Minibinder design against a DUF3846 domain-containing protein from Ruminococcus sp.

The binder covers a surface formed by short helices and neighboring loops, with aromatic side chains in the middle and glutamates toward the edges. It belongs to a DUF3846 domain-containing protein from Ruminococcus sp.

Target sequence: MNSEQFALLRIPSYGRMQMIPLTEKDVSERMLAGLLETDVTERMRVPAVPDSFPPDAVLCYFIDARGGERELPVNFIGTCFYHTGCPIYGDLILAICAQDSDLAAISGFTAEQYQTLADWLTEQFGSYLDRPENLS

Starting 69-residue binder: SHRERIERLKREIEEAESEEEKLRLLLKFLGRNAFGLGKRFSKEEIEELREMLEELIEDYREERRRRRQ

Modelled complex:
């Protein structure tokens, strides 16, 4: 039995952050596609990380690559992450990538990393992330 | 002030010639201010920015749908 708990962090287009428990550290793209209810995901780098993360860790988020054409609801937090002229649509899932590459291995967060990340996001974006209500 | 930054953004968006440029202006603002947003802007200001984004997205989508028809 693995004594460490691992999780992904989901930020929906509206509503509160959600923990997605994992049975193991390693995460497949197929798992992420299933969670996002799509055949095709896109990975993007969050341009900052919490200070306590490993210095070579790459914080990434994953979205439905077809979210724009499907007219999914805009994701305010994801759009803030991207900063480059396209909105981000639909739910996003945060994970750790071994490097900034579409081929890099993907891992979930330890419980400590998850808590650090959730606290950091709340610091960055305020209580907006903590409300369960429909904000759109 | 931070309120003045939002009001300036609104003026720039109002003067923009296309829905695509309006959206680009907001996206640039959000990216520039993303980390630390909760410290710099009130809850009400963040909600205002979110509402602006949703409105500009709907306008952009409507413009694109018209062009395809």
């Amino acid at each position: 039995m693995n004594s460490e708990q691992f999780a992904l962090l989901r930020i929906p287009s509206y509503g509160r952050m959600q923990m997605i428990p994992l049975t193991e550290k390693d995460v497949s793209e197929r798992m992420l596609a299933g969670l996002l209810e799509t055949d095709v995901t896109e990975r993007m780098r969050v341009p900052a990380v919490p200070d306590s993360f490993p210095p070579d860790a790459v914080l990434c988020y994953f979205i439905d690559a077809r979210g724009g054409e499907r007219e999914l609801p805009v994701n305010f937090i994801g759009t803030c992450f991207y900063h480059t002229g396209c909105p981000i649509y639909g739910d996003l899932i945060l994970a750790i990538c071994a490097q900034d590459s579409d081929l890099a291995a993907i891992s979930g967060f330890t419980a400590e990393q998850y808590q650090t990340l959730a606290d950091w996001l709340t610091e960055q974006f305020g209580s907006y992330l903590d409300r369960p209500e429909n904000l759109s | 002030s931070h309120r003045e930054r939002i009001e300036r953004l609104k003026r720039e968006i109002e003067e923009a010639e296309s829905e695509e440029e309006k959206l680009r202006l907001l996206l640039k603002f959000l990216g520039r201010n993303a980390f630390g947003l909760g410290k710099r802007f009130s809850k009400e200001e963040i909600e205002e920015l979110r509402e602006m984004l949703e409105e500009l997205i709907e306008d952009y989508r409507e413009e694109r749908r018209r062009r395809r028809q």

The binder meets the target through its second and third helices and the loop between them. All structures and outcomes here come from computer prediction rather than laboratory measurement. Every swap is made in the binder, and the residues it touches are the target's. Each candidate is built on the working design, the best so far.

The first candidate has threonine in place of Ile57, a third-helix residue resting against the target's Val74, Pro87 and Tyr89. Given this swap, the variant is expected to surpass the starting design in binding, and it becomes the working design. Thr57 keeps only Tyr89. A smaller, partly polar side chain may suit this spot, though the contacts alone do not explain the gain.

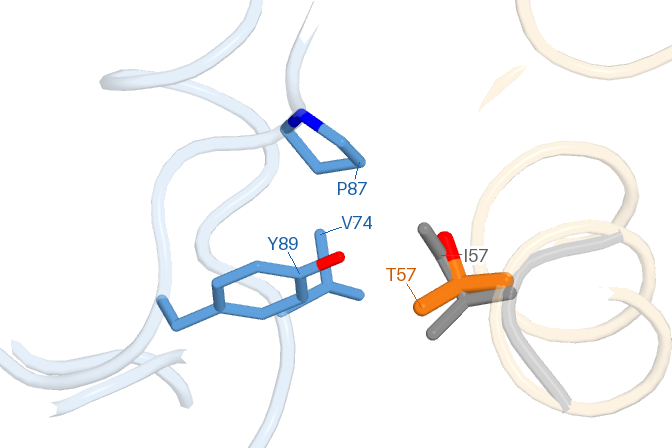
Threonine in place of Ile57 near Val74, Pro87 and Tyr89, with the old side chain gray, the new one orange and target residues blue. Here and below, any dashes link polar atoms that lie close in one sampled model; a bond that most other predictions lack is treated as absent in the text.

Next comes alanine in place of Gly31, which grazes the target's Cys80 and Tyr82 from the second helix. Carrying it, the binder probably binds no differently from the working design, which stays. The new methyl group reaches His83, apparently fitting without adding much.

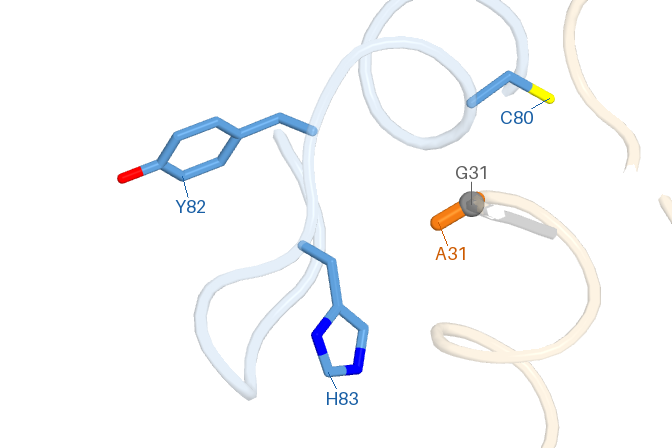
Alanine in place of Gly31, with the target's Cys80, Tyr82 and His83.

Another candidate puts arginine in place of Lys43, which touches the target's Ser127 from the third helix. Its affinity probably stays level with the working design's, and the swap is dropped. Arg43 lies near the target's Arg131, a like charge, at no evident cost.

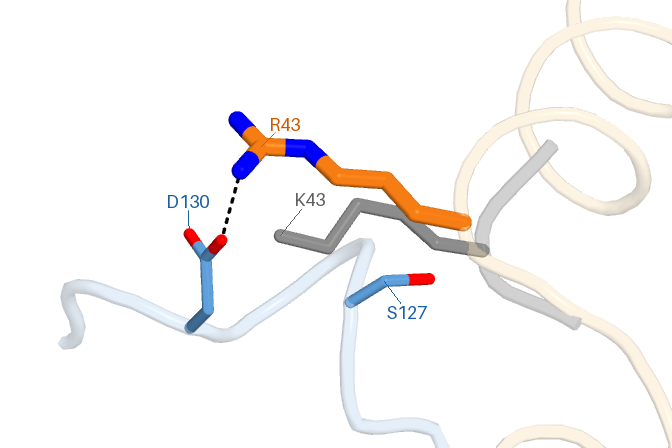
Arginine in place of Lys43, with the target's Ser127 and Asp130.

A third-helix candidate has phenylalanine in place of Ile46, alanine in place of Arg50, asparagine in place of Arg61 and leucine in place of Arg65. Ile46 and Arg50 lie against the target's Phe76 and Tyr128. Arg61 touches Glu71 and Tyr89 and hydrogen-bonds to the Leu72 backbone, while Arg65 forms a salt bridge with Glu71. By the model's reckoning, this is a weaker binder than the working design. Phe46 adds Phe125, but the Glu71 contacts vanish and the binder's Leu37 loses its hold. Either loss could be responsible.

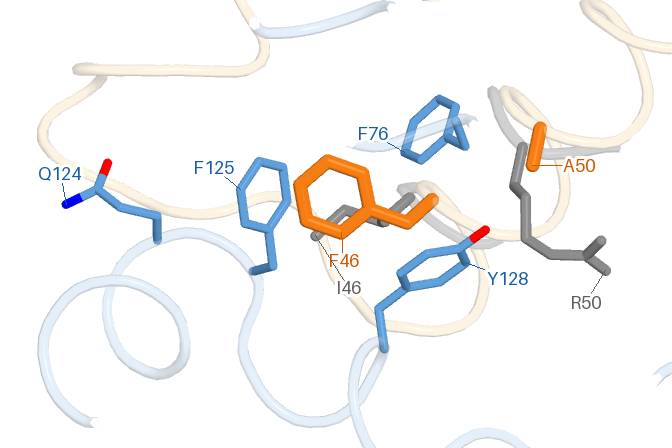
Phenylalanine in place of Ile46 and alanine in place of Arg50, with the target's Phe76, Gln124, Phe125 and Tyr128.

With glycine in place of Leu30, the second helix gives up a side chain that covers the target's Phe76 and Cys80. In the prediction, this looks like a far worse binder than the working design. Gly30 makes no lasting contact, probably leaving a hydrophobic gap and loosening the helix.

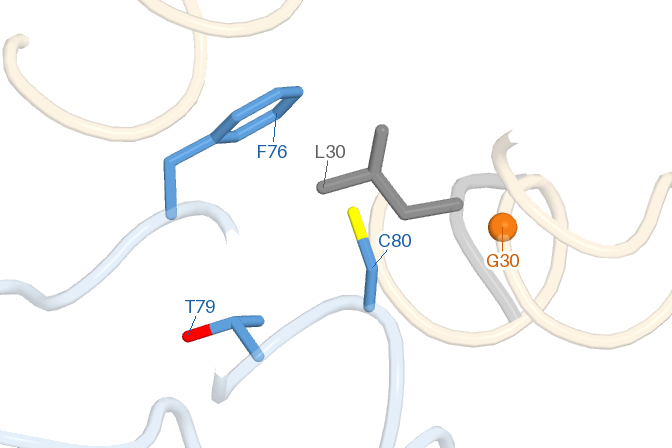
Glycine in place of Leu30, with the target's Phe76, Thr79 and Cys80.

The next candidate has serine in place of Leu27, isoleucine in place of Leu30, methionine in place of Leu49 and isoleucine in place of Arg61. Leu27 lies along the target's Gly85, Cys86 and Pro87, Leu30 and Leu49 meet Phe76, and Arg61 binds the Leu72 backbone. Given these swaps, it is expected to fall far short of the working design. Ser27 loses Pro87, Ile30 trades Cys80 for Thr79, Met49 only brushes Phe76, and Ile61 cannot make the hydrogen bond. These losses may add up.

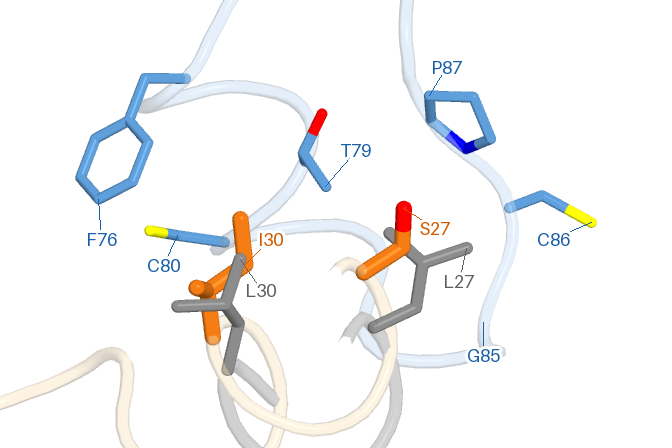
Serine in place of Leu27 and isoleucine in place of Leu30, with the target's Phe76, Cys80 and Gly85 to Pro87.

Phenylalanine in place of Leu27 changes only the side chain facing the target's Gly85 to Pro87 loop. Carrying it, the binder is probably much weaker than the working design. The ring keeps those contacts and adds Thr79, so the likely trouble is too much bulk close to the target's backbone.

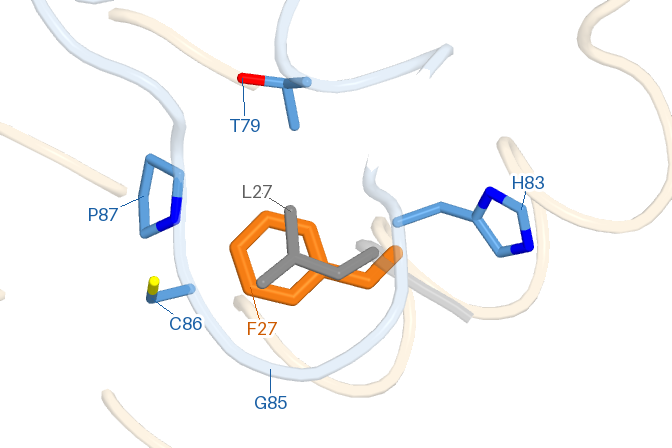
Phenylalanine in place of Leu27, with the target's Thr79, His83 and Gly85 to Pro87.

Glutamate in place of Leu27, facing that same loop, comes with leucine in place of Phe35, alanine in place of Glu48 and glutamate in place of Arg65. Phe35, in the binder's loop, spreads across the target's Val46 to Ala48, Phe81, Trp120 and Gln124. Glu48 has no partner, and Arg65 pairs with Glu71. Affinity probably sinks far below the working design's. Glu27 hydrogen-bonds to the backbone from His83 to Gly85, but Leu35 keeps only Ala48 and Gln124, and the salt bridge goes. The new bonds may not repay the cost of burying a charge.

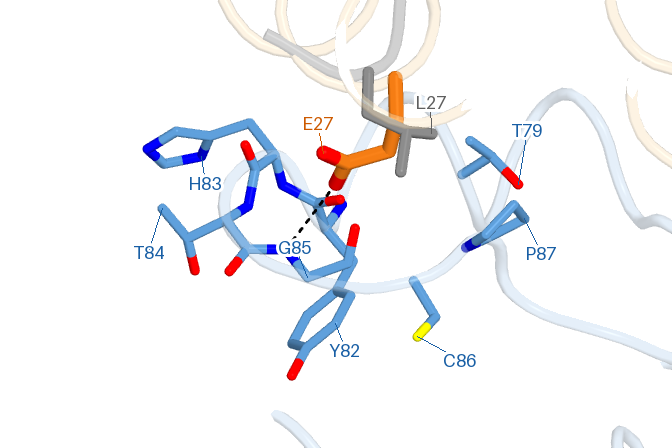
Glutamate in place of Leu27, with the target's Thr79 and Tyr82 to Pro87.

Another candidate has glutamate in place of Lys43, methionine in place of Ile46, aspartate in place of Leu53 and lysine in place of Arg61. The old residues touch, respectively, the target's Ser127, the Phe76 and Tyr128 rings, a patch of Val74, Phe76 and Thr79, and the Glu71 region. The model rates it a far weaker binder than the working design and cannot place it reliably. Aspartate facing a hydrophobic patch is a plausible but unproven cause.

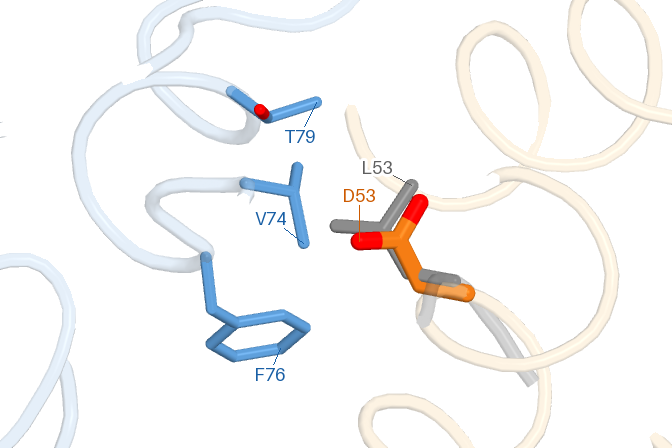
Aspartate in place of Leu53, laid onto the earlier design's pose, with the target's Val74, Phe76 and Thr79.

Next are asparagine in place of Leu27, alanine in place of Ile46, glycine in place of Glu48 and glutamine in place of Glu54. Leu27 faces the target's Gly85 loop, Ile46 meets Phe76 and Tyr128, Glu48 is free, and Glu54 skims Tyr14 and Val74. As modelled, this looks like a much worse binder than the working design. Asn27 hydrogen-bonds to Gly85 but loses Pro87, and Ala46 scarcely reaches the rings. Thinner packing and a helix-weakening glycine may both contribute.

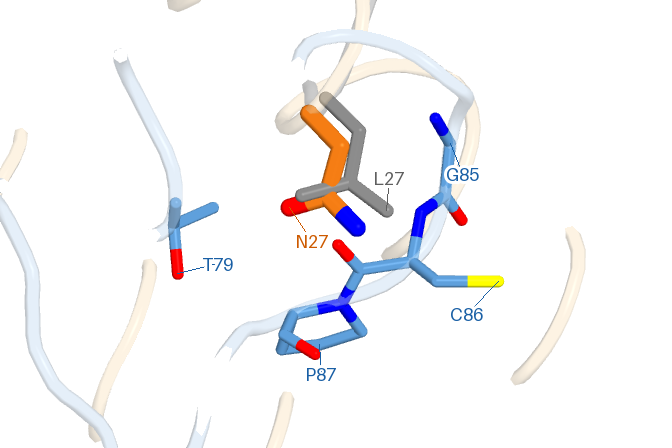
Asparagine in place of Leu27, with the target's Thr79 and Gly85 to Pro87.

The following candidate has glutamine in place of Leu23, asparagine in place of Glu47, aspartate in place of Glu48 and glutamine in place of Arg61. Leu23 rests on the target's Pro87, the glutamates lack partners, and Arg61 spans Glu71, Leu72 and Tyr89. Given these swaps, binding is expected to fall well short of the working design's. Gln23 hardly reaches Pro87 and Gln61 keeps only Glu71, so weakened contacts at both positions may be to blame.

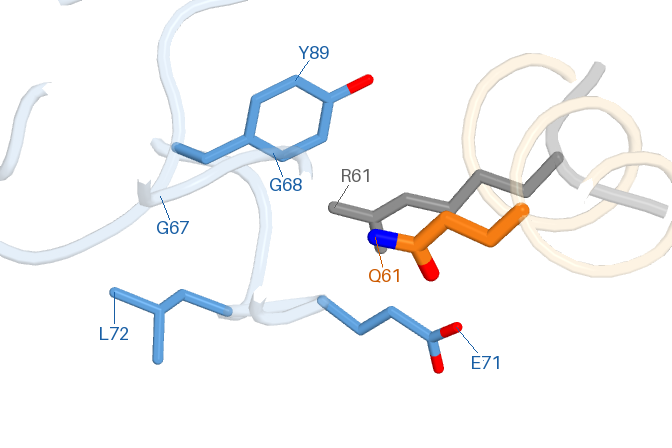
Glutamine in place of Arg61, with the target's Glu71, Leu72 and Tyr89.

Alanine in place of Gly31 now joins glutamate in place of Phe35, methionine in place of Leu37 and alanine in place of Arg50. Gly31 grazes the target's Cys80, Phe35 covers the patch around Trp120, and Arg50 meets Phe76 and Tyr128. Leu37 touches Phe76 and Phe125 and bonds backbone to backbone with Gln124. Carrying these swaps, the binder is probably stronger than the working design, and replaces it. Met37 keeps leucine's contacts, Ala50 keeps Phe76, and Glu35 makes only glancing contact. The binder's Leu27 gains His83 and Ala34 gains Phe81, suggesting a slight reseating, but no single swap can be credited.

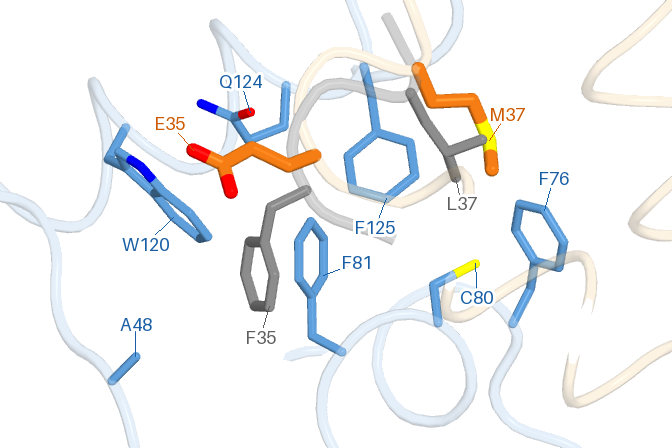
Glutamate in place of Phe35 and methionine in place of Leu37, with the target's Phe76, Phe81, Trp120, Gln124 and Phe125.

Next come proline in place of Gly36, glutamate in place of Met37, methionine in place of Lys43 and tyrosine in place of Arg65. Gly36 and Met37 hydrogen-bond to the target's Gln124, Lys43 skims Ser127 and Tyr128, and Arg65 pairs with Glu71. Affinity probably drops far below the working design's. Met43 makes fuller contact, but the loop's bonds to Gln124 and the salt bridge disappear. Proline lacks a backbone NH and glutamate suits aromatic surroundings poorly, so either could unseat the loop.

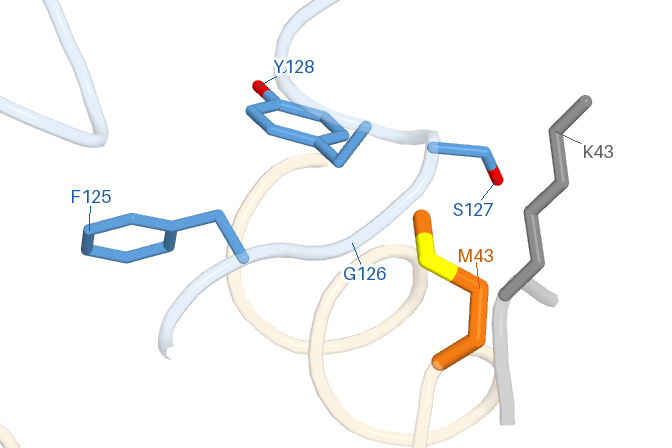
Methionine in place of Lys43, with the target's Phe125 to Tyr128.

Alanine in place of Met37 trims the side chain lying against the target's Phe76 and Phe125. By the model's reckoning, this is a weaker binder than the working design. The backbone bond to Gln124 survives while both ring contacts go, suggesting that the side chain matters in itself.

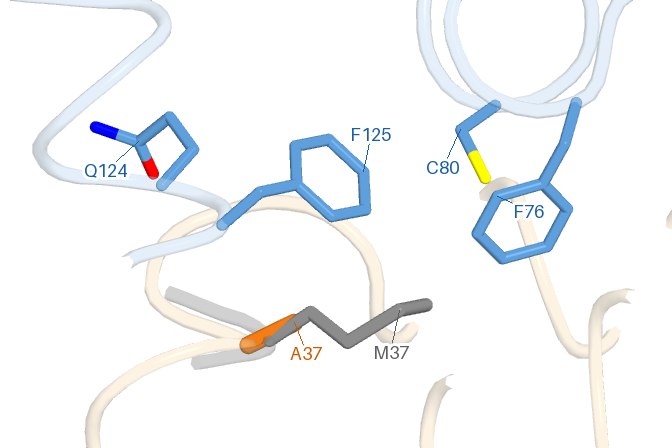
Alanine in place of Met37, with the target's Phe76, Cys80, Gln124 and Phe125.

Another candidate has alanine in place of Gly38, whose backbone also bonds to the target's Gln124. In the prediction it looks neither better nor worse than the working design, which stays. Ala38 keeps the bond and adds Phe125, perhaps offset by contacts lost with His83 and Phe81.

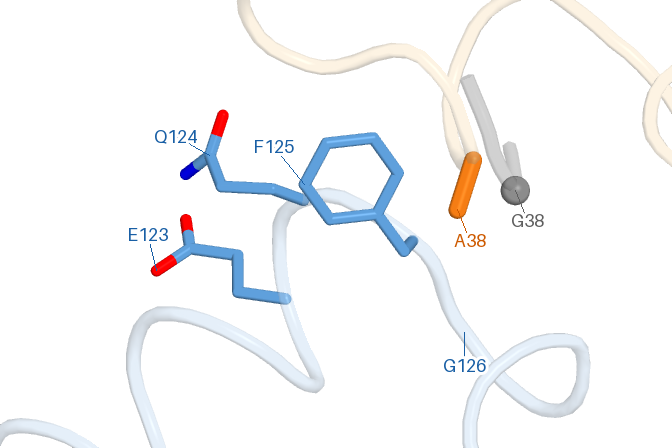
Alanine in place of Gly38, with the target's Glu123 to Gly126.

Methionine in place of Glu35 comes with threonine in place of Gly38, leucine in place of Ala50 and tyrosine in place of Arg61. The old residues respectively graze the target's Phe81, bond to Gln124, touch Phe76, and bond to the Glu71 and Leu72 backbone. Given these swaps, the variant is expected to bind far less well than the working design. No reliable placement emerges, so the cause is unclear, though added bulk may crowd the interface.

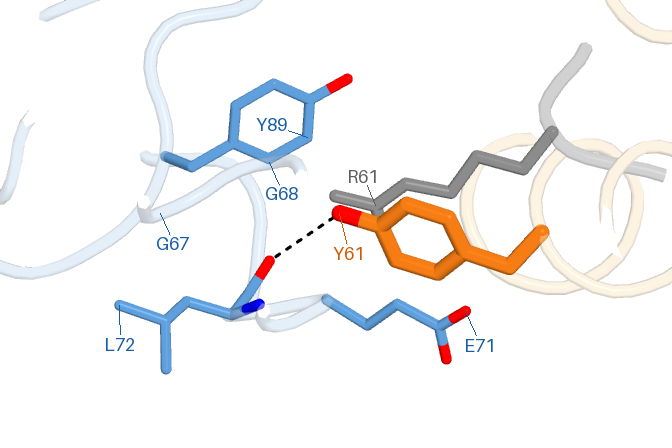
Tyrosine in place of Arg61, with the target's Glu71, Leu72 and Tyr89.

Alanine in place of Gly38 returns, with valine in place of Ile46, serine in place of Thr57 and glutamine in place of Arg61. Gly38 bonds to the target's Gln124, Ile46 meets Phe76 and Tyr128, Thr57 touches Tyr89, and Arg61 holds Glu71 and Leu72. Carrying these, the binder is probably weaker than the working design. Val46 keeps both rings, but Ser57 makes only faint contacts and Gln61 trades the backbone bonds for one to Tyr89. The shorter side chains may reach too little.

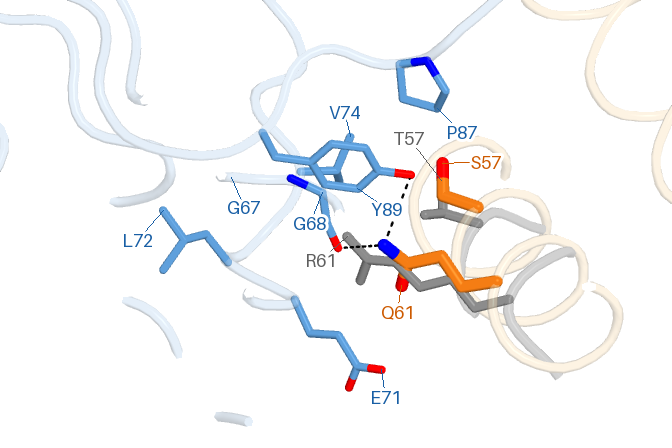
Glutamine in place of Arg61 and serine in place of Thr57, with the target's Glu71, Leu72, Val74 and Tyr89.

Threonine in place of Met37 alters the residue that meets the target's Phe76, Phe125 and Gln124. Affinity probably sinks below the working design's. Thr37 loses contact altogether, and the binder's Gly36 and Gly38 release Gln124. A short, branched side chain apparently cannot hold the loop down.

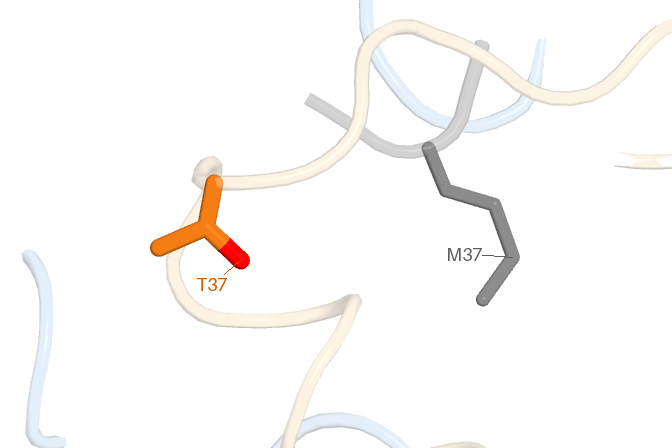
Threonine in place of Met37, with the old binder laid onto the new pose and no target residue near enough to draw.

A further candidate has threonine in place of Ser18, alanine in place of Leu27, isoleucine in place of Glu35 and alanine in place of Gly38. Ser18 has no partner, Leu27 touches the target's His83, Cys86 and Pro87, Glu35 grazes Phe81 and Gln124, and Gly38 bonds to Gln124. The model reckons it a stronger binder than the working design, which it replaces. Ile35 reaches Ala48 and Trp120, Ala38 adds Phe125, and Ala27 meets Gly85 and Cys86, while the binder's Lys28 gains Gly85. Closer helix seating and restored hydrophobic contact may both help, but neither is isolated.

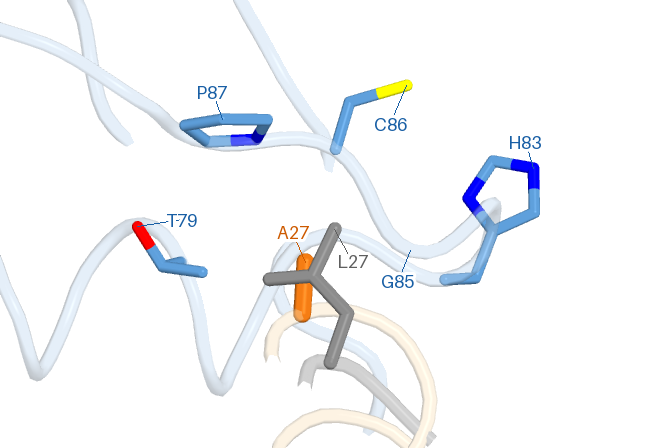
Alanine in place of Leu27, with the target's Thr79, His83 and Gly85 to Pro87.

This candidate is the best overall, predicted to bind far better than the start through a confidently modelled interface. It carries Thr18, Ala27, Ala31, Ile35, Met37, Ala38, Ala50 and Thr57.

Final binder: SHRERIERLKREIEEAETEEEKLRLLAKFLARNAIGMAKRFSKEEIEELAEMLEELTEDYREERRRRRQ

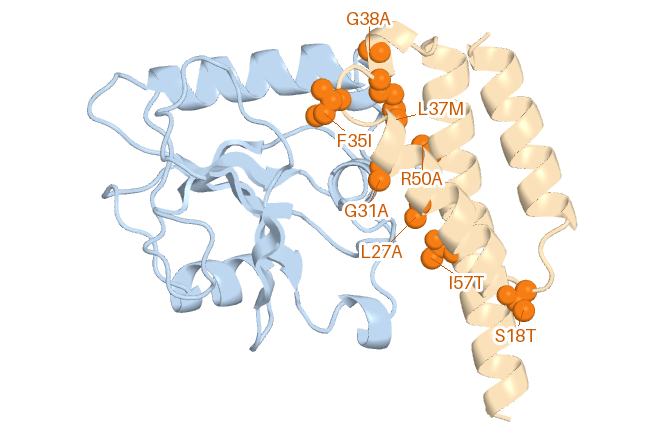
The final complex, target pale blue and binder pale orange, with side chains that differ from the start as orange spheres.

The predictions favor hydrophobic cover around the target's Phe76, supplied by the binder's Leu30, Met37, Ile46, Leu49 and Leu53. Single swaps support this at positions 30 and 37, where glycine at the former and alanine or threonine at the latter lower predicted binding. The binder's loop does best with residues 36 to 38 hydrogen-bonded to the target's Gln124.

Binder position 27 suits a modest nonpolar side chain. Phenylalanine is disfavored there, and polar residues appear only in losing combinations. Threonine is preferred to isoleucine at 57, positions 31 and 38 accept alanine, and 35 need not be aromatic. Arg61 and Arg65 seem worth keeping beside the target's Glu71, since every candidate replacing either fares worse, though always alongside other swaps. The predictions argue against bulk at the target's Gly85 loop, against gaps or charges in the hydrophobic center, and against anything that lifts the binder's loop off Gln124.